User: The target is a type I restriction modification DNA specificity domain-containing protein from the Terrabacteria group, possibly just one domain of it: MPENYHRRDTSAWEQRKLGELFSYGGSGGTPSSSNDSFYGGKIPFLGISDVKGRDISHTAKHITENGLAASAAWVVPSGAVCLAMYASVGKVGIIRQNTATSQAFFNMVFDNDGTRDFVYSRLERAELTTEWESLISTGTQRNLNANKVRDFMLAVPAETEQRLIGSLFARLDSLITLHQRK

The starting design is a 70-residue minibinder: MSDRDRDRDFDPEEFVRRAERRLAEAYRVIRRELAGNPRSYREARRQLEAIFFERFKRRYLRELRRQRRR

Predicted structure:
């Protein structure tokens, strides 16, 4: 296929802040652990150990409506990307039910699944290649915060290519998931 | 090289061959869908390789640790 090789290659992808790619987001919150009435109930509550791959369909803990109302927690809609800012920096997953999260997570809600899936795959790469640790290793702080997550620079193509690449990696996820017994 | 016997669940050589076949299939999918956009093709290949290699390494080491506990 003929092309103007230098200009087409460089103009197809540009550096953008992660914060420009999602519709809204924010940290979670944790209801006081000293009040047992805040725990249990019907609201899934995401912890680090629940993030075991791309899709998060189950949480070990739940919180009550009282726990939600008494804390900074909020119910993050299904389909959002949840990224750990500490405890396991860079761990990332897509929740598949409406889920509250601890304050360890920065939660990102996207307007379309294509961009969501593109971003998820890029963040999975960042976690697996320890990219976050390289960005934060130079100070006394070894954690991410909301500003650092929003300011994360990533190369992105046009939205049409974001959707194509995002859907591609969503479909490939099961193919490239290696099971020990199968 | 560890001896394989009938009691073992994990076969390292089979795991590697299965991983190689899956990676080859993933390459074919990426080539088919992105070959017309050279920059996107290169970026997708780089991303596939980074993700697949780390997933392979982590799974392989987990299985070796599981065997050592038995």
């Amino acid at each position: 296929m003929p092309e103007n090789y230098h200009r087409r290659d460089t103009s197809a992808w540009e550096q953008r802040k992660l914060g420009e790619l999602f519709s809204y987001g924010g940290s979670g919150g944790t209801p006081s652990s000293s009040n047992d009435s805040f725990y249990g109930g019907k609201i899934p509550f995401l912890g680090i150990s629940d993030v075991k791959g791309r899709d998060i369909s189950h949480t070990a803990k739940h919180i009550t409506e009282n726990g939600l109302a008494a804390s900074a927690a909020w119910v993050v809609p299904s389909g959002a990307v949840c990224l750990a800012m500490y405890a396991s920096v860079g761990k990332v997953g897509i929740i598949r039910q409406n889920t509250a999260t601890s304050q360890a997570f920065f939660n990102m809600v996207f307007d379309n699944d294509g961009t969501r899936d593109f971003v998820y795959s890029r963040l999975e790469r960042a976690e697996l290649t320890t990219e976050w640790e390289s960005l934060i290793s130079t100070g006394t702080q070894r954690n991410l915060n909301a500003n650092k997550v929003r300011d994360f620079m990533l190369a992105v193509p046009a939205e049409t290519e974001q959707r194509l690449i995002g859907s591609l990696f969503a479909r490939l996820d099961s193919l490239i998931t290696l099971h020990q017994r199968k | 090289m560890s001896d394989r016997d009938r009691d073992r669940d994990f076969d390292p050589e089979e795991f590697v061959r299965r991983a190689e076949r899956r990676l080859a299939e993933a390459y074919r999918v990426i080539r088919r869908e992105l070959a017309g956009n050279p920059r996107s093709y290169r970026e997708a290949r780089r991303q596939l390789e980074a993700i697949f290699f780390e997933r392979f390494k982590r799974r392989y080491l987990r299985e070796l640790r599981r065997q050592r506990r038995r």

Where do they meet?

Expert: The binder lays two helices across a largely hydrophobic stretch of the target, including L164, I165, L168, F169, L172, L175, I176 and the loop residue L178. Its second helix also reaches the target's W13, R125 and L128, and nearby acids such as E124 and D173. All structures and changes in binding described here are predictions, not measurements.

User: What happens with N37L and S40I in the binder?

Expert: N37, in the loop between the helices, hydrogen-bonds to the target's E161, and S40, early in the second helix, to W13. The variant ranks far worse than the starting design. L37 only grazes L164, while I40 rests against E161 and I165. Neither side chain can hydrogen-bond, which probably matters beside a charged group like E161.

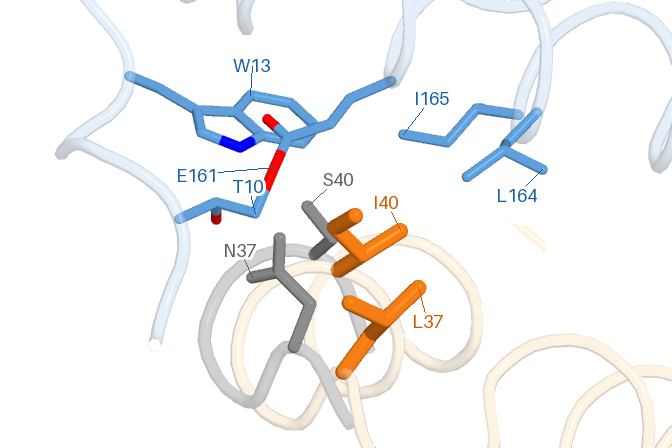
S40I and N37L near the target's W13, E161, L164 and I165, with old side chains gray, new ones orange and target residues blue. In every panel, a dashed line is a polar contact in that particular model; the description keeps to bonds found in a majority of the models.

User: What about P38K with A44E?

Expert: P38 begins the second helix and has no lasting contact with the target; A44 brushes the target's F169. This is a far poorer predicted binder. It cannot be placed reliably on the target, so its contacts are unknown. A charge beside the aromatic ring could be costly, as could losing a proline suited to starting a helix.

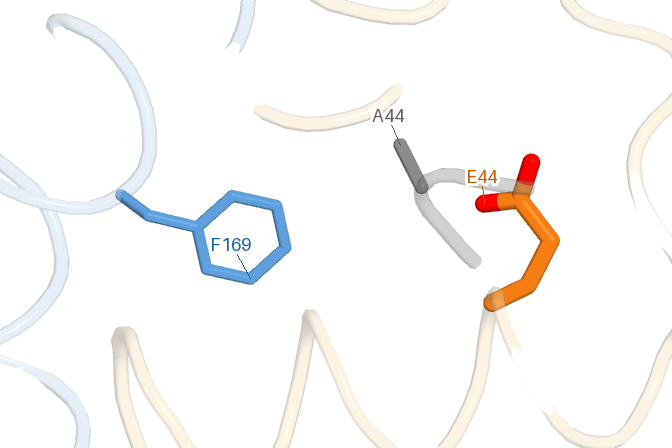
A44E beside the target's F169, with the variant superimposed on the earlier design's pose.

User: And Q47E with F56L?

Expert: Both are in the second helix, Q47 against the target's S121, R125 and F169, and F56 against L178. Predicted affinity decreases. E47 keeps those neighbours and adds a salt bridge to R125 and a hydrogen bond to the R122 backbone, but L56 no longer holds L178, and the binder's I51 leaves F169. The new polar bonds apparently fail to repay the lost packing or the cost of partly burying an acid.

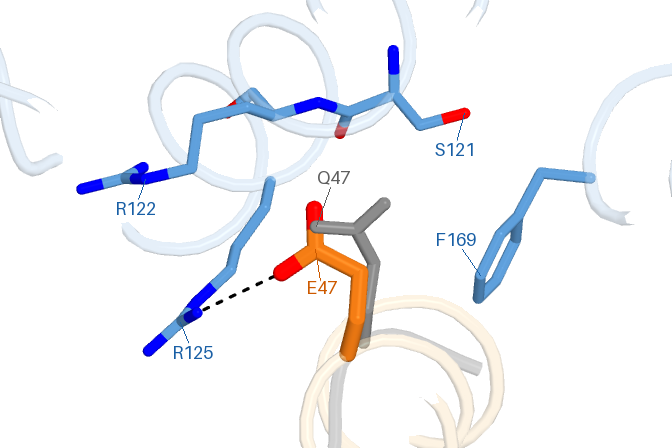
Q47E among the target's S121, R122, R125 and F169.

User: How do L48M and I51D fare?

Expert: These sit in the middle of the interface, where L48 touches the target's F169 and I176, and I51 touches R125, L128 and F169. The variant ranks far worse, and no dependable pose emerges. Aspartate in such hydrophobic surroundings is the likelier culprit, though methionine may contribute.

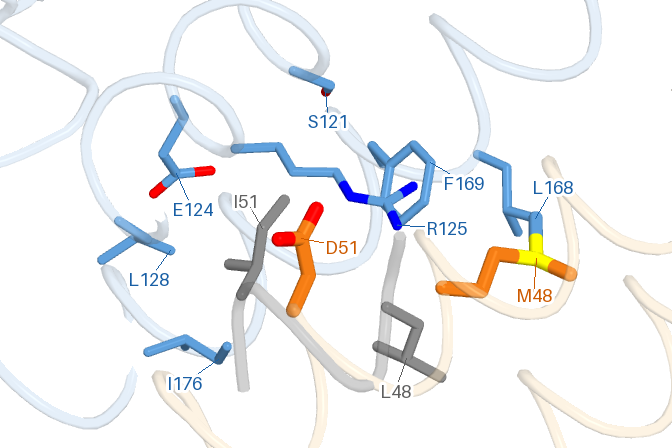
I51D and L48M with the target's R125, L128, F169 and I176.

User: What do R39E and Q47L do?

Expert: R39 leans on the target's W13, and Q47 lies among S121, R125 and F169. The variant is a better predicted binder and becomes the running best. E39 touches A12 as well as W13 and hydrogen-bonds to the W13 backbone. L47 keeps the glutamine's neighbours, plausibly suiting the F169 ring and the aliphatic stem of R125, although I51 loses touch with F169. Either replacement, or both, could explain the gain.

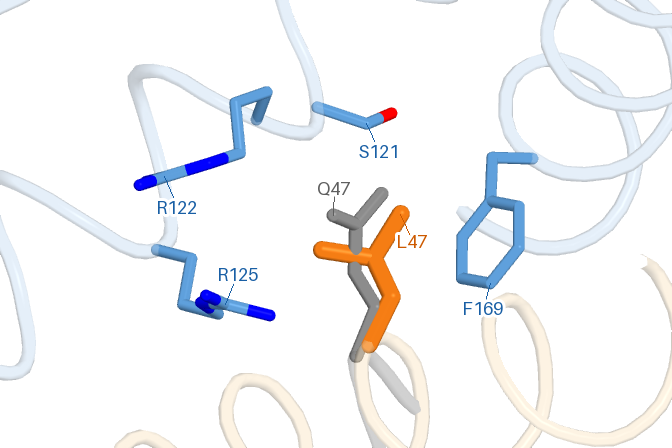
Q47L next to the target's S121, R122, R125 and F169.

User: Suppose that design takes E39R and L47D?

Expert: E39 holds the target's A12 and W13, and L47 meets S121, R125 and F169. Against the running best, predicted affinity decreases. R39 retains only its packing with W13, and D47 bridges to R125 but loses S121. Again an acid at 47 forms that salt bridge in a weaker predicted binder, suggesting that nonpolar contact matters more here, though the reversal at 39 may share the blame.

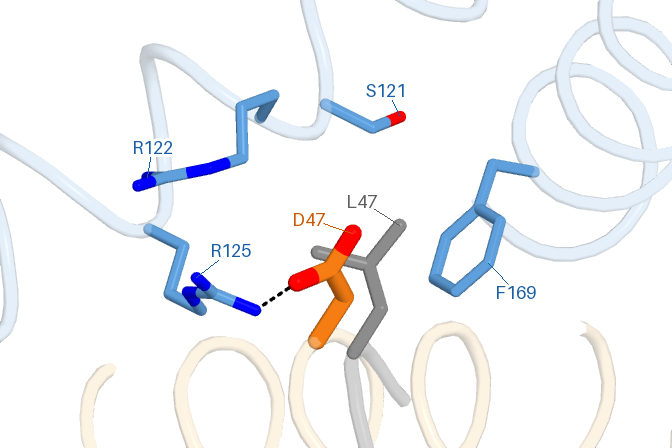
L47D with the target's S121, R122, R125 and F169.

User: What about S40G and A44V?

Expert: In the running best, S40 hydrogen-bonds to the target's W13 and E161, and A44 just reaches F169. This pair ranks far worse, leaving the binder's placement uncertain. Glycine removes the hydroxyl and tends to loosen helices, while valine may crowd a space that fits alanine.

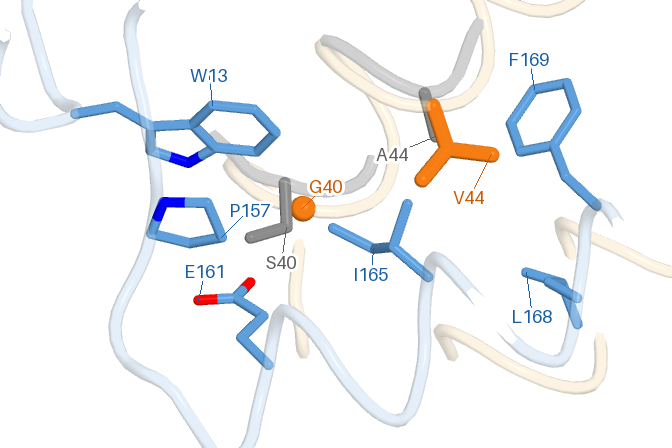
S40G and A44V near the target's W13, E161, I165 and F169.

User: And L48I with R59W?

Expert: L48 rests on the target's F169 and I176; R59, later in the same helix, skims L178, H179 and Q180. Predicted affinity decreases sharply, and there is no trustworthy pose to interpret. Isoleucine branches closer to the backbone and may fit poorly, or tryptophan may be too bulky for the target's loop.

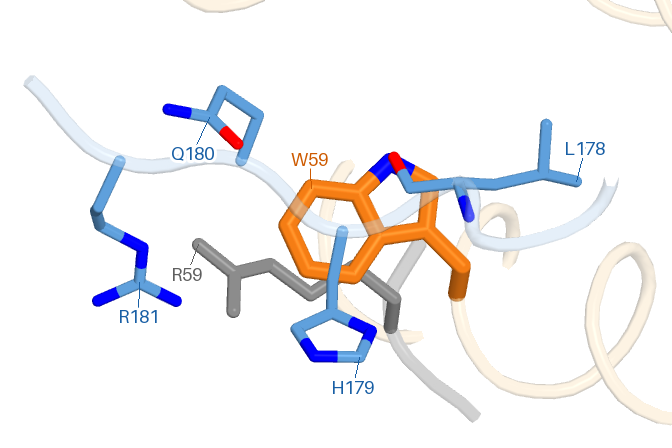
R59W alongside the target's L178, H179, Q180 and R181.

User: What happens with F15L and R22Y in the first helix?

Expert: F15 covers the target's L178, while R22 lies along L175 and hydrogen-bonds to the backbones of L175 and K182. The result is a much poorer predicted binder. L15 falls out of contact, and Y22 touches H179 without the backbone bonds. The binder's E25 and V29 also lose L175 and L172, so the replaced pair probably helps anchor this helix.

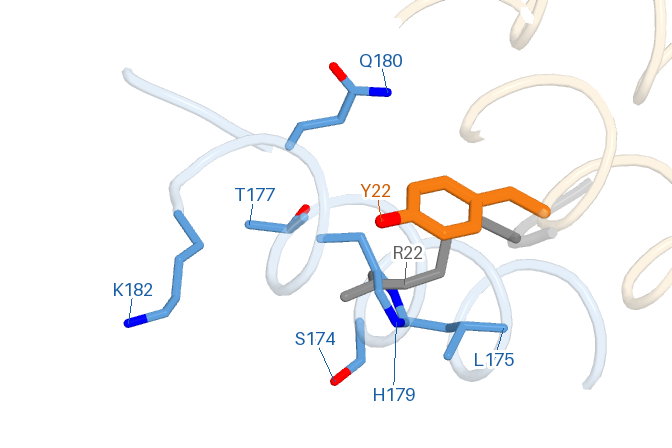
R22Y near the target's L175, T177, H179 and K182.

User: How about E43I and R58M?

Expert: E43 sits against the target's W13, and R58 both touches L128 and hydrogen-bonds to its backbone. The variant ranks far worse. I43 still meets W13, but M58 hardly reaches L128. Elsewhere, the binder's F15 loses L178 and R55 loses its bond to the D173 backbone. Arginine's reach and hydrogen bonding may be needed at 58, though the isoleucine could also be responsible.

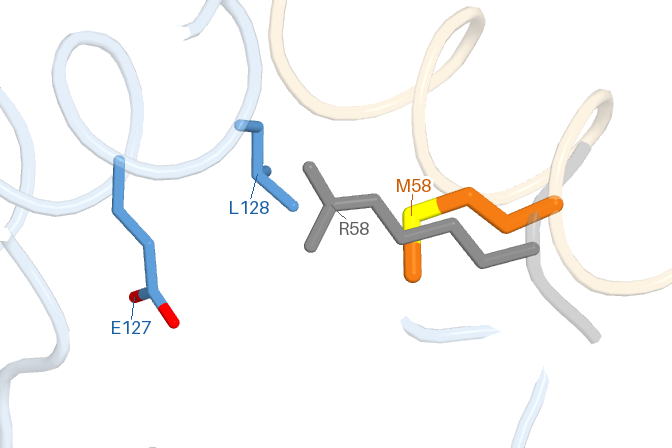
R58M beside the target's E127 and L128.

User: What do R55K and R59Q do?

Expert: R55 forms salt bridges with the target's E124 and D173, hydrogen-bonds to T177 and the D173 backbone, and touches I176. R59 has only glancing contact with L178 through Q180. Predicted affinity increases, making this the running best. K55 preserves the salt bridges and the T177 bond while touching L128 instead of I176. Q59 settles against L178 and H179, and the binder's R22 gains a bond to the S174 backbone. The smaller side chains may fit more closely while keeping a positive charge between the acids.

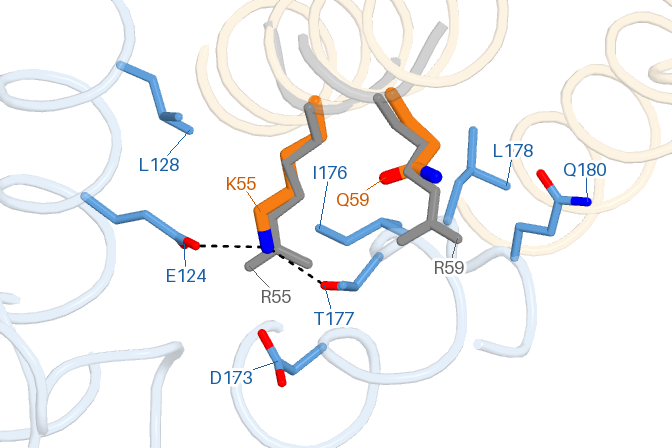
R55K and R59Q with the target's E124, L128, D173, T177 and L178.

User: From there, what about V29L and R62L?

Expert: V29, in the first helix, touches the target's L172; R62, in the second, has no regular partner on the target. The variant ranks about the same, so neither replacement is kept. L29 still meets L172 and L62 stays clear, so the added hydrophobic surface seems to find little new to cover.

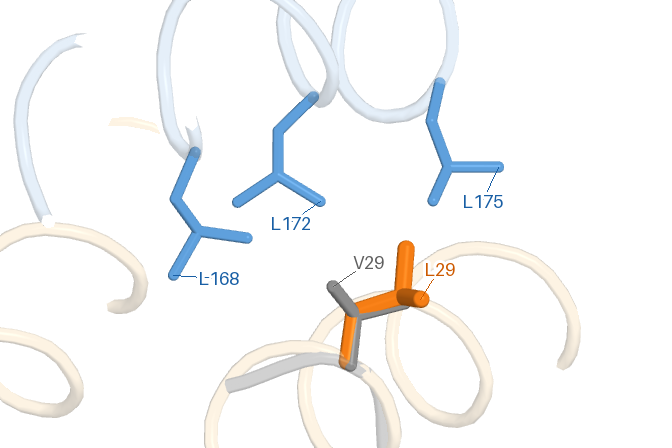
V29L facing the target's L168, L172 and L175.

User: And V29L paired with R32E?

Expert: V29 again starts against the target's L172, while nearby R32 makes no sustained contact. Predicted affinity is essentially unchanged. L29 keeps L172, and E32 remains off the interface. In both V29L variants, the binder's E33 regains a salt bridge to R171 that the running best lacks, with no net benefit. Position 29 appears to accept either aliphatic residue.

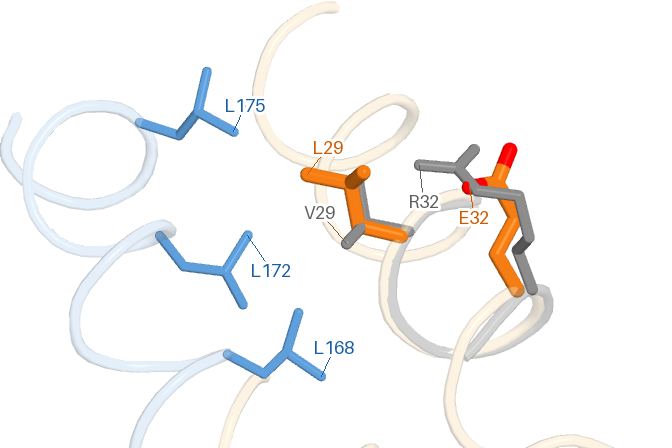
V29L and R32E, shown with the target's L168, L172 and L175.

User: What about V16T and E49D?

Expert: Neither V16 in the first helix nor E49 in the second engages the target. The variant ranks level with the running best, which stays. The new side chains also make no lasting contact, probably explaining the tolerance. A backbone hydrogen bond appears between the binder's D5 and the target's R181, to little apparent effect.

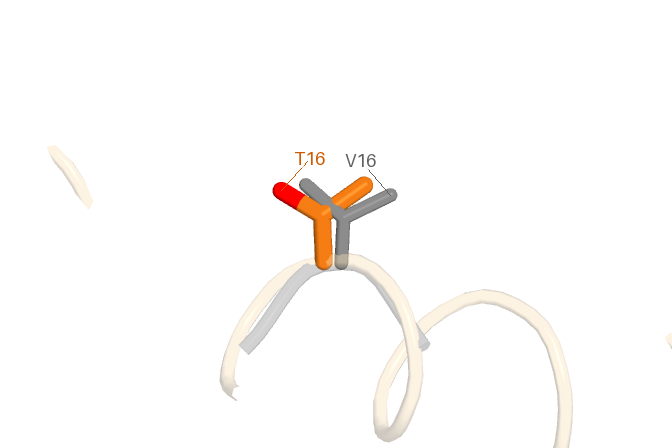
V16T, with no target residue near enough to draw.

User: How do A19L and E39W fare?

Expert: A19 sits against the target's L178, and E39 touches A12 and W13, bonding to the latter's backbone. Predicted affinity decreases greatly. W39 spreads over S11, A12 and W13 without that bond, and the pose shifts. Both L19 and F15 are now off L178, and R22 loses its bonds to the S174 and T177 backbones. Extra bulk at either position may push the binder out of register.

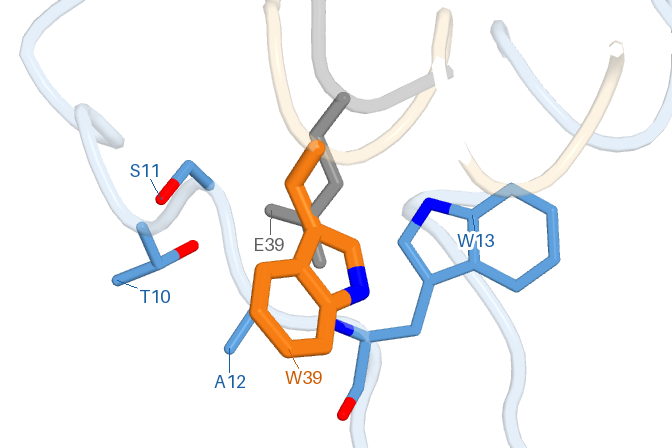
E39W by the target's T10, S11, A12 and W13.

User: And V16T with R45L?

Expert: V16 and the second helix's R45 both lack consistent target contacts. This is an equally good predicted binder, and the running best stands. T16 and L45 stay off the target too. The binder's R66 picks up a hydrogen bond to Q180 while I30 loses F169, shifts that seem minor or cancel out.

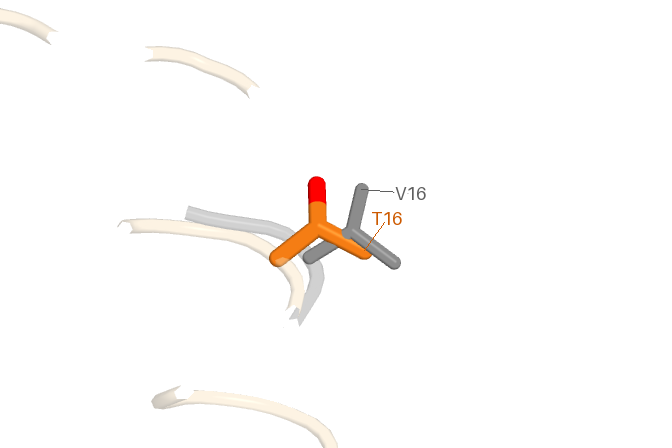
V16T, with no part of the target close enough to show.

User: What happens with N37E and E43Y?

Expert: N37 now rests against the target's E161, and E43 against W13. The ranking hardly moves, so the pair is not carried forward. Y43 extends from W13 to F118 and I165, but E37 puts a negative charge near E161, and the binder's L34 loses L164. Better aromatic packing may be offset by repulsion, though neither effect is isolated.

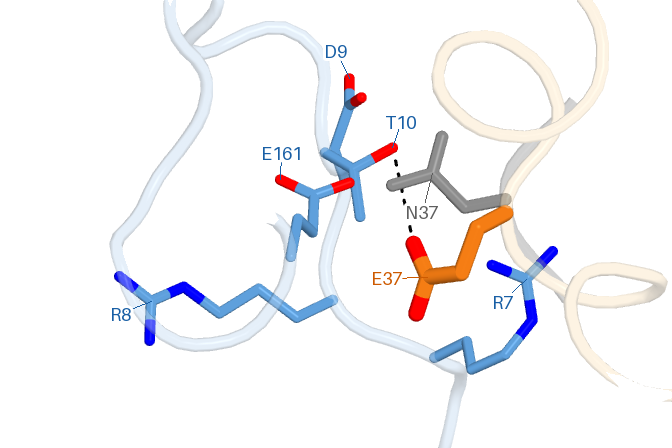
N37E near the target's E161 and the stretch from R7 to T10.

User: What about A26W and R66I?

Expert: A26, in the first helix, lightly touches the target's L172, L175 and I176; R66 has no stable contact. The variant ranks far worse. I66 remains unengaged, while W26 reaches L168, R171, L172 and L175. Meanwhile, R22 loses its packing with L175 and its bonds to the S174 and T177 backbones. The large ring probably wedges the helix away from those anchors.

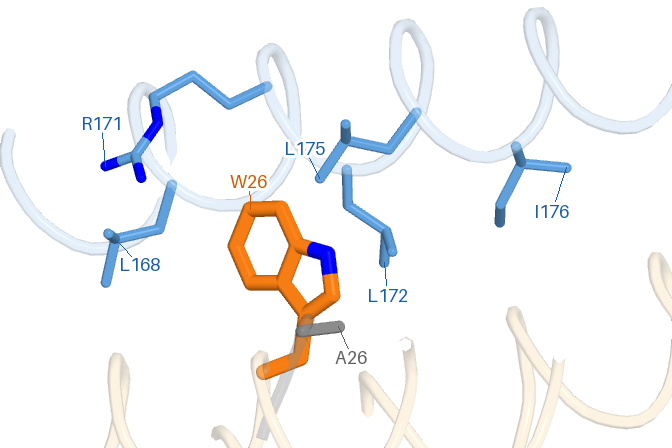
A26W against the target's L168, R171, L172, L175 and I176.

User: Which design is best overall?

Expert: The one carrying R39E, Q47L, R55K and R59Q. It ranks far better than the start, and its interface is predicted with confidence.

Its sequence is: MSDRDRDRDFDPEEFVRRAERRLAEAYRVIRRELAGNPESYREARRLLEAIFFEKFKRQYLRELRRQRRR

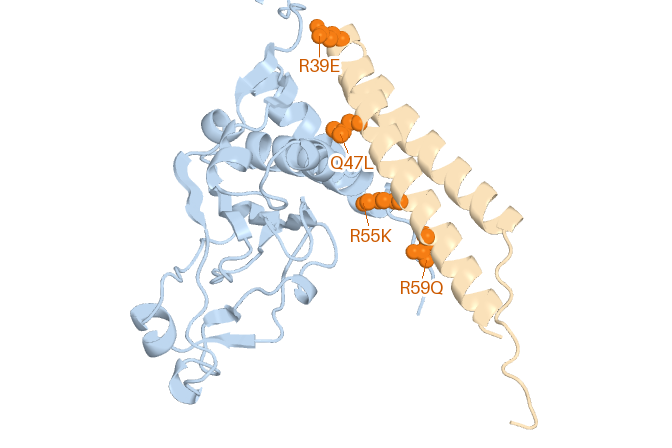
The final complex, with the target pale blue, the binder pale orange and side chains that differ from the start as orange spheres.

User: So what does this target want from a binder?

Expert: The predictions favor a close hydrophobic fit. The binder's I30, L34, L47, L48 and I51, with valine or leucine at 29, cover the target's L164 to I176 helix and the region around R125 and L128. F15, F52 and F56 surround L178, and alanines at 19, 26 and 44 seem to leave room for close approach.

Around that core, they favor specific polar partners: arginine at 22 and 58 for the target's backbone, glutamate at 39 and serine at 40 by W13, lysine at 55 between E124 and D173, and glutamine at 59 against the loop. Positions 16, 32, 45, 49 and 62 tolerate the replacements tried.

They disfavor acids at 44, 47 and 51, added bulk at the small alanines, tryptophan at 39 or 59, shrinking the phenylalanines at 15 and 56, and losing the hydrogen bonds at 22, 40 and 58. Because every variant changes a pair of residues, each single-position preference remains an inference.